Reading the interface of a minibinder against an MmcQ/YjbR protein

The starting design was a 64-residue helical minibinder that rested two of its helices against an MmcQ/YjbR family DNA-binding protein from Alphaproteobacteria. All structures and binding effects described here, however plausible, were computed rather than measured.

Target sequence: MWLRQQDHPSYSAAMSRQIVNAICRTFPGAEVSDPWGGGHDAWKVGGKMFACIGSTMPGVSVKTDSVETAQMLIDAGVGVRAPYFHRSWVNLPWSTSKDELRYRLAASYRLVRSGLTKTAQARLDPFE

Starting binder sequence: FSEEEKEEVKERYEEVAEKYTEIGWLSEDEEYSERLAFLGDAAELAILKGDYKSAEKYLDLIEQ

The binder's first helix followed a target loop running from R81 to R87, with binder W25 hydrogen bonding to its backbone. On the second helix, binder E30 and E31 formed salt bridges with target K63 and K48, binder F38 lay among target P35, W36, H40, A42 and M49, and binder D41 hydrogen bonded to target H40, S55 and T56. Each variant was built from the best design so far, the incumbent, and compared with it. Every change named below was made in the binder.

The first variant was F38I, replacing the ring that met target P35, W36, H40, A42 and M49. The result was a predicted loss. Isoleucine kept the first three partners but no longer reached target A42 or M49, and binder T21 lost target P83. The shorter side chain probably filled this site less completely.

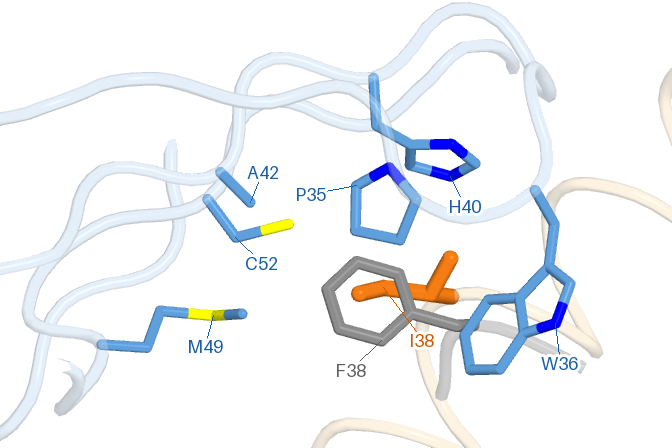
F38I is shown with target P35, W36, H40, A42, M49 and C52, with the old side chain gray, the new one orange and target residues blue. In every panel, a dashed line is a polar contact in that particular model; some don't hold up in repeat predictions, and the text doesn't count them.

In G24W+E34S, the glycine had grazed target Y84, F85 and H86, and the glutamate had rested against target M49 and F85. A large predicted loss followed, and the variant could not be placed reliably on the target. Tryptophan may have crowded the loop, or serine may have left a gap; the pair could not be separated.

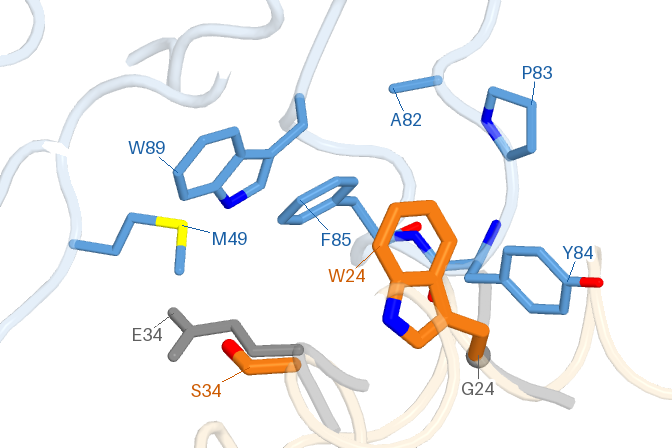
G24W+E34S is overlaid on the earlier pose, near target M49, P83, Y84 and F85.

E34Q altered that same glutamate beside target M49 and F85. It gave a predicted gain and became the incumbent. Glutamine kept both contacts, while binder F38 added target C52 and binder L61 reached target W36. A neutral amide of similar size is probably cheaper to bury against nonpolar groups than a carboxylate, which must give up tightly held water.

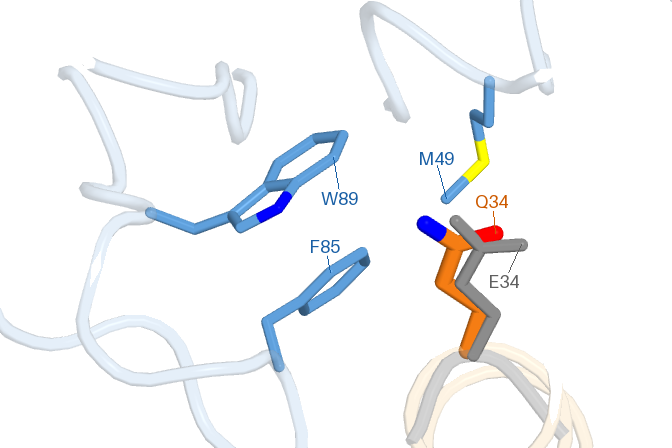
E34Q is shown with target M49, F85 and W89.

T21D replaced a threonine lying against target P83 and Y84. The change brought a predicted loss. Aspartate formed a salt bridge with target R81 and a hydrogen bond to the backbone of target Y84, but left P83. Binder Y20 also lost target Y84, and binder W25 lost its bond to the target A82 backbone. The new polar contacts apparently did not repay the disturbed fit.

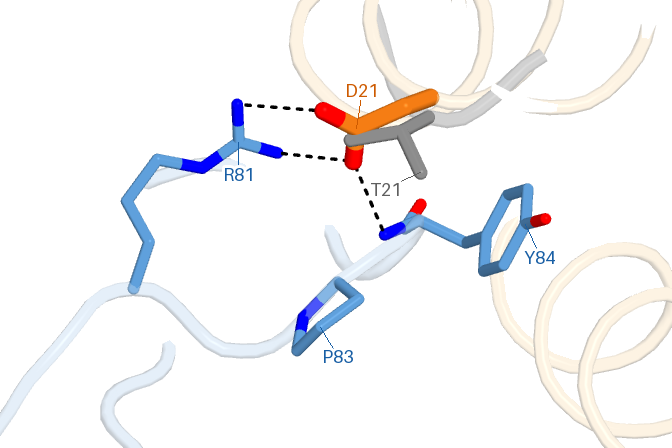
T21D is shown with target R81, P83 and Y84.

D41E+L45I changed the aspartate bonded to target H40, S55 and T56, along with a leucine touching target G38 and T56. The predicted loss was large. Glutamate retained the hydrogen bonds but fitted less closely against target S55, and isoleucine only brushed the surface. The longer acid may have strained a compact site, though the isoleucine could also have contributed.

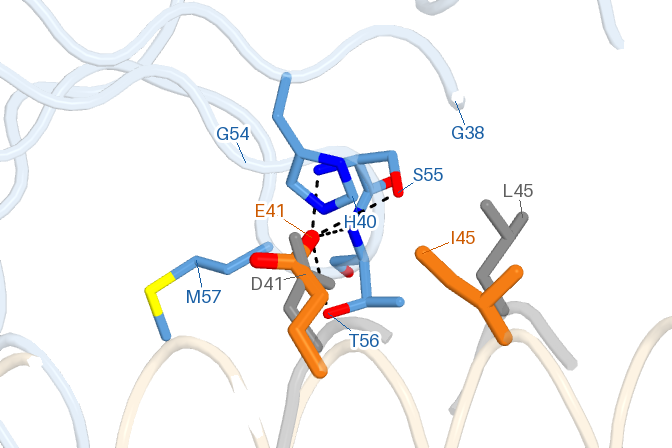
D41E+L45I is shown with target G38, H40, S55 and T56.

In E44Q+L45K, the glutamate had hydrogen bonded to target T56, and the leucine had met target G38 and T56. Predicted binding was essentially unchanged, so the incumbent stayed. Glutamine preserved the T56 bond, while lysine bonded to the target G38 backbone and lay against S55. That T56 bond evidently needed no negative charge.

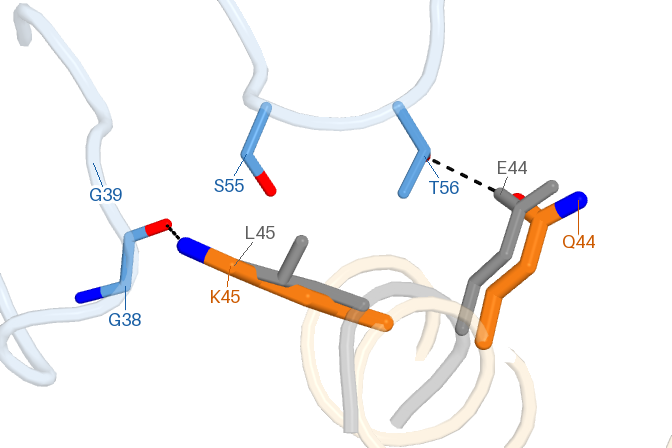
E44Q+L45K is shown with target G38, G39, S55 and T56.

A17L+G40L substituted two residues that each made only glancing contact with target Y84. This produced a large predicted loss, with no dependable bound arrangement. One or both leucines may have taken space needed by the tyrosine ring, since a light contact need not mean there is room to spare.

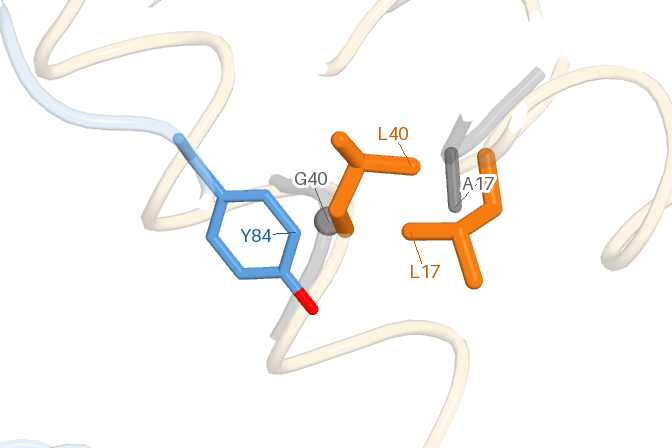
A17L+G40L is shown with target Y84.

T21Y+L48M exchanged the threonine beside target P83 and Y84 and a leucine that skimmed target T56. The pair came out as a predicted loss. Both new residues kept their predecessors' contacts, although binder D41 lost a hydrogen bond to target S55 and binder L45 left target T56. These small shifts did not clearly explain the result.

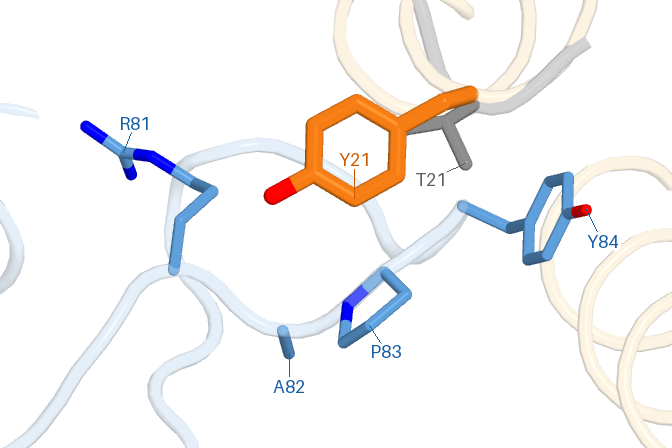
T21Y is shown with target R81, A82, P83 and Y84.

In Y13F+A42S, the tyrosine had only brushed target Y84, and the alanine had no consistent partner in the incumbent. A predicted gain made this the new incumbent, with E34Q retained. Phenylalanine settled against target W2 and L3, near the start of the chain, while serine lightly touched target H40. Removing the hydroxyl plausibly suited the ring to that hydrophobic patch, but neither change was tested alone.

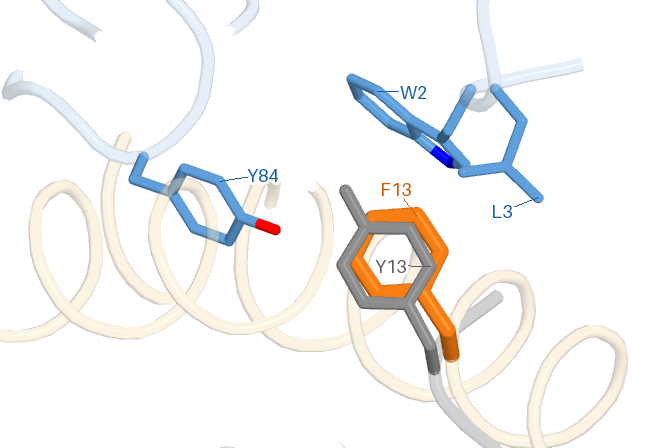
Y13F is shown with target W2, L3 and Y84.

D41V replaced the aspartate that hydrogen bonded to the side chains of target H40 and T56 and the backbone of S55 and T56. There was a large predicted loss, and no trustworthy complex emerged. Valine's side chain cannot accept hydrogen bonds, so it probably left these target groups without a partner.

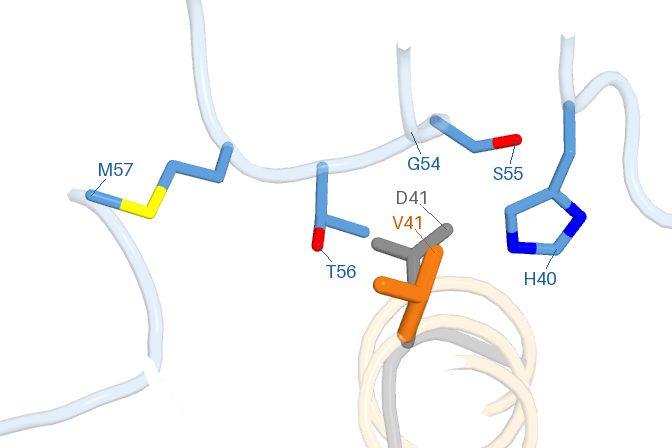
D41V is overlaid on the earlier pose, near target H40, G54, S55 and T56.

E18K+T21D changed a glutamate at the fringe of target W2 and the threonine that now touched target W2, P83 and Y84. Together they caused a large predicted loss. Lysine found no lasting partner, aspartate only grazed target Y84, and binder W25 again lost its bond to target A82. The first helix seemed to have loosened against the loop.

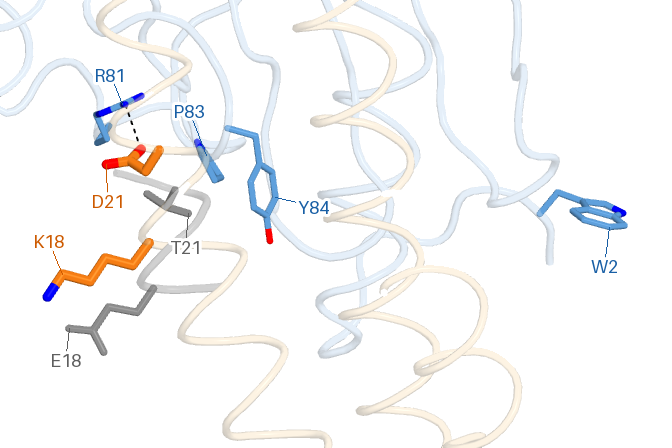
E18K+T21D is shown with target W2, R81, P83 and Y84.

T21D was then made alone, again replacing the threonine among target W2, P83 and Y84. It registered a predicted loss, milder than the pair's. Aspartate touched Y84 and bonded to its backbone but gave up W2 and P83, and the bond from binder W25 to target A82 disappeared. A charged group seemed ill suited to these nonpolar neighbors, and the comparison suggested that E18K had added a cost of its own.

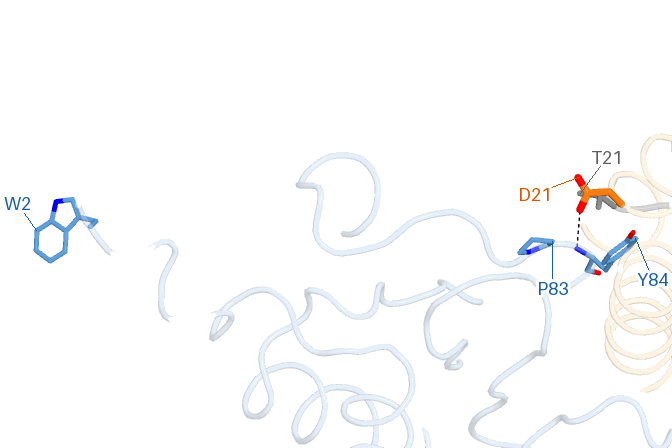
T21D is shown with target W2, P83 and Y84.

F38I was repeated in this incumbent, where the ring touched target P35, W36, H40, A42, M49 and C52. This time there was no appreciable predicted change, and the incumbent held. As before, isoleucine reached only the first three, and binder Y58 bonded to the target W36 backbone. The contacts left the different outcome unexplained, though the added hold on target W2 and L3 may have made the design more forgiving.

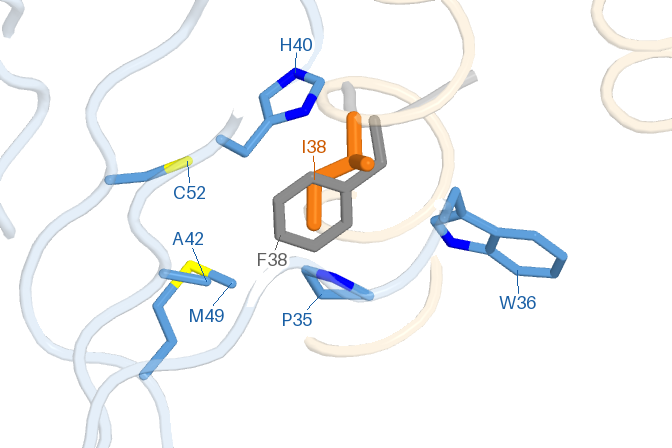
F38I is shown with target P35, W36, H40, A42, M49 and C52.

F38I+L45N combined that change with replacement of the leucine lying against target S55 and T56. Predicted binding again stayed about level, and neither change was kept. Isoleucine behaved as before, and asparagine retained S55 alone. Together with the earlier lysine variant, this suggested that binder position 45 did not need to be hydrophobic.

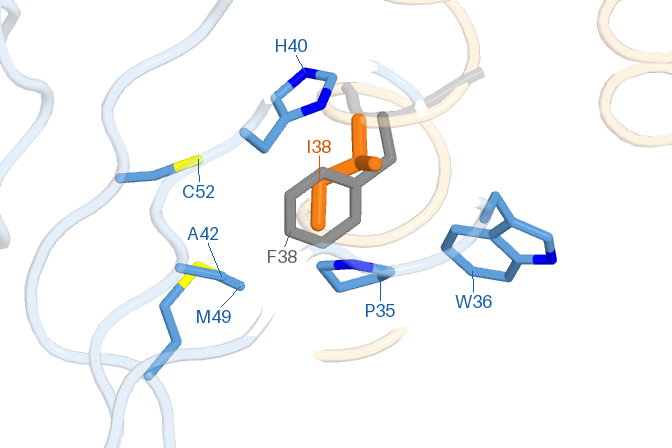
F38I is shown with target P35, W36, H40, A42, M49 and C52.

L36I+F38A altered a leucine against target Y84 and the ring in the site spanning target P35 to C52. The outcome was a large predicted loss. Isoleucine still met Y84, but alanine retained only target W36. An underfilled site was the likelier cause, although the branched isoleucine might also have disturbed the helix.

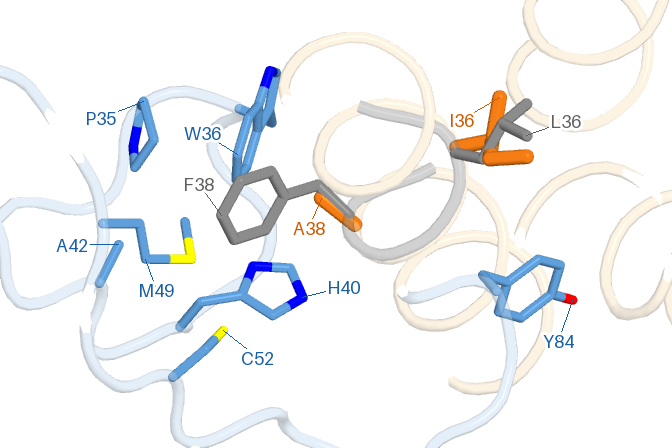
L36I+F38A is shown with target P35, W36, H40, M49, C52 and Y84.

In G40S+E44Y, the glycine had skirted target Y84, while the glutamate had touched target L3 and hydrogen bonded to T56. This variant suffered a large predicted loss. Serine pressed against Y84, tyrosine met target S55 instead of L3 and T56, and binder D41 and L45 both lost close contact with T56. Either enlargement could have displaced the second helix.

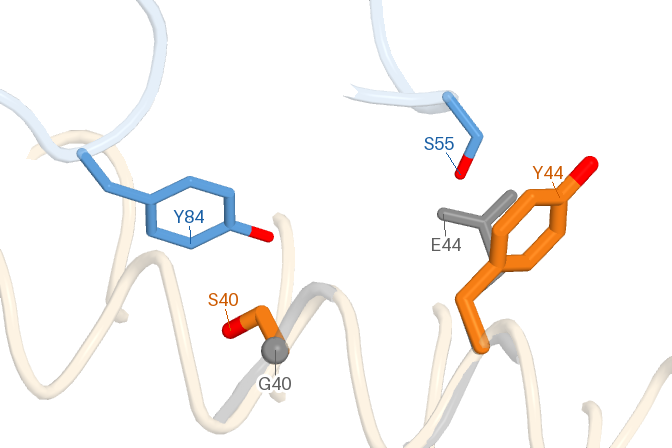
G40S+E44Y is shown near target S55 and Y84, with the old binder overlaid on the new pose.

D41N put an amide in place of the carboxylate held by target H40, S55 and T56. The predicted loss was large, and the binder's position became uncertain. Asparagine is close to aspartate in shape, but it lacks the charge and swaps one acceptor oxygen for a donor group. The site therefore seemed to need the carboxylate itself.

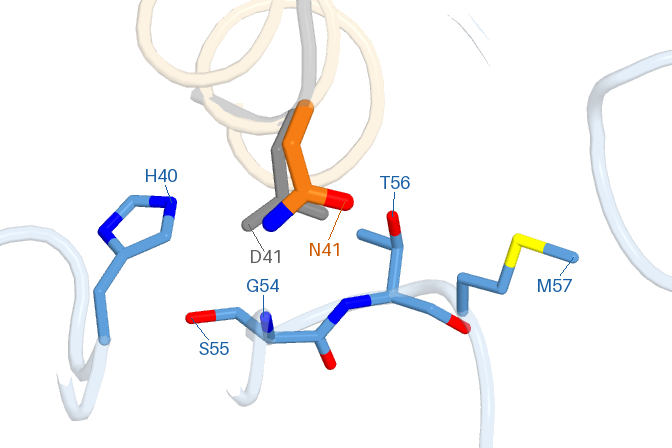
D41N is overlaid on the earlier pose, near target H40, G54, S55 and T56.

A17V+L26I changed an alanine against target W2 and a leucine against target R87. A large predicted loss resulted. Isoleucine kept R87, but valine met target Y84 instead of W2, and binder Y20, T21 and W25 lost contacts with target Y84, P83 and A82, respectively. Extra bulk at position 17 may have shifted the helix, consistent with the earlier leucine variant, though neither was tested alone.

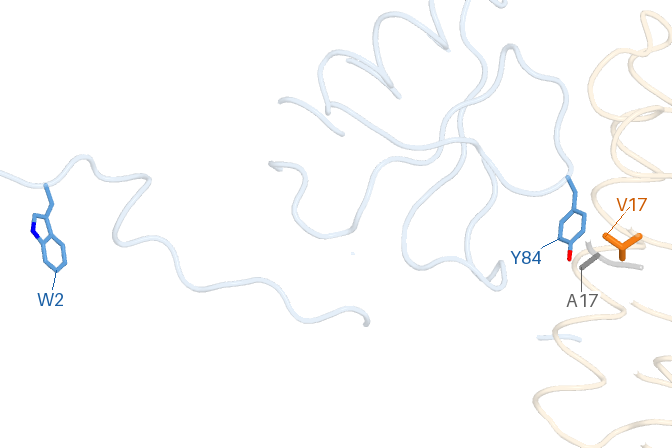
A17V is shown with target W2 and Y84.

The best design overall carried Y13F+E34Q+A42S. It showed a predicted gain over the start and had a confidently modelled interface.

Final binder sequence: FSEEEKEEVKERFEEVAEKYTEIGWLSEDEEYSQRLAFLGDSAELAILKGDYKSAEKYLDLIEQ

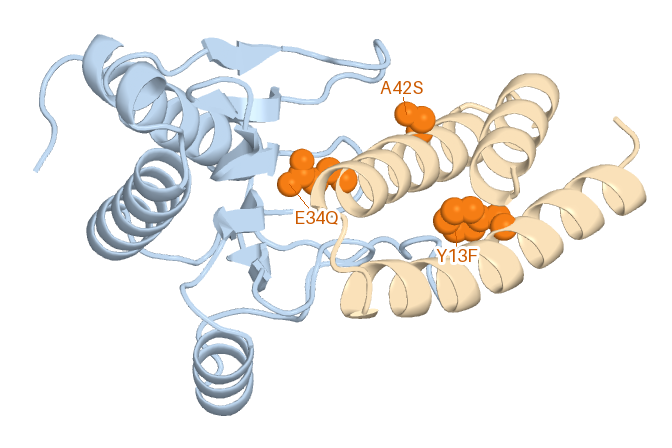
The whole final complex is shown with the target pale blue, the binder pale orange and the side chains that differ from the start as orange spheres.

For this target, the predictions favored an aspartate at binder position 41, facing target H40, S55 and T56, and disfavored even the similar asparagine. They favored a neutral glutamine at binder 34 against target M49 and F85, and a substantial hydrophobic residue at binder 38 beside target P35 and W36, where phenylalanine was the safest choice and isoleucine sufficed in one background. Phenylalanine at binder 13, covering target W2 and L3, was favored in combination with serine at 42.

Along the target loop from R81 to R87, the predictions favored threonine over aspartate at binder 21, with binder W25 keeping its bond to the A82 backbone. At binder 44, glutamate or glutamine could bond to target T56, and binder 45 accepted polar residues. On the evidence of paired changes only, they argued against enlarging binder 17, 24 and 40 near target Y84, shrinking 38 to alanine, or placing tyrosine at 44.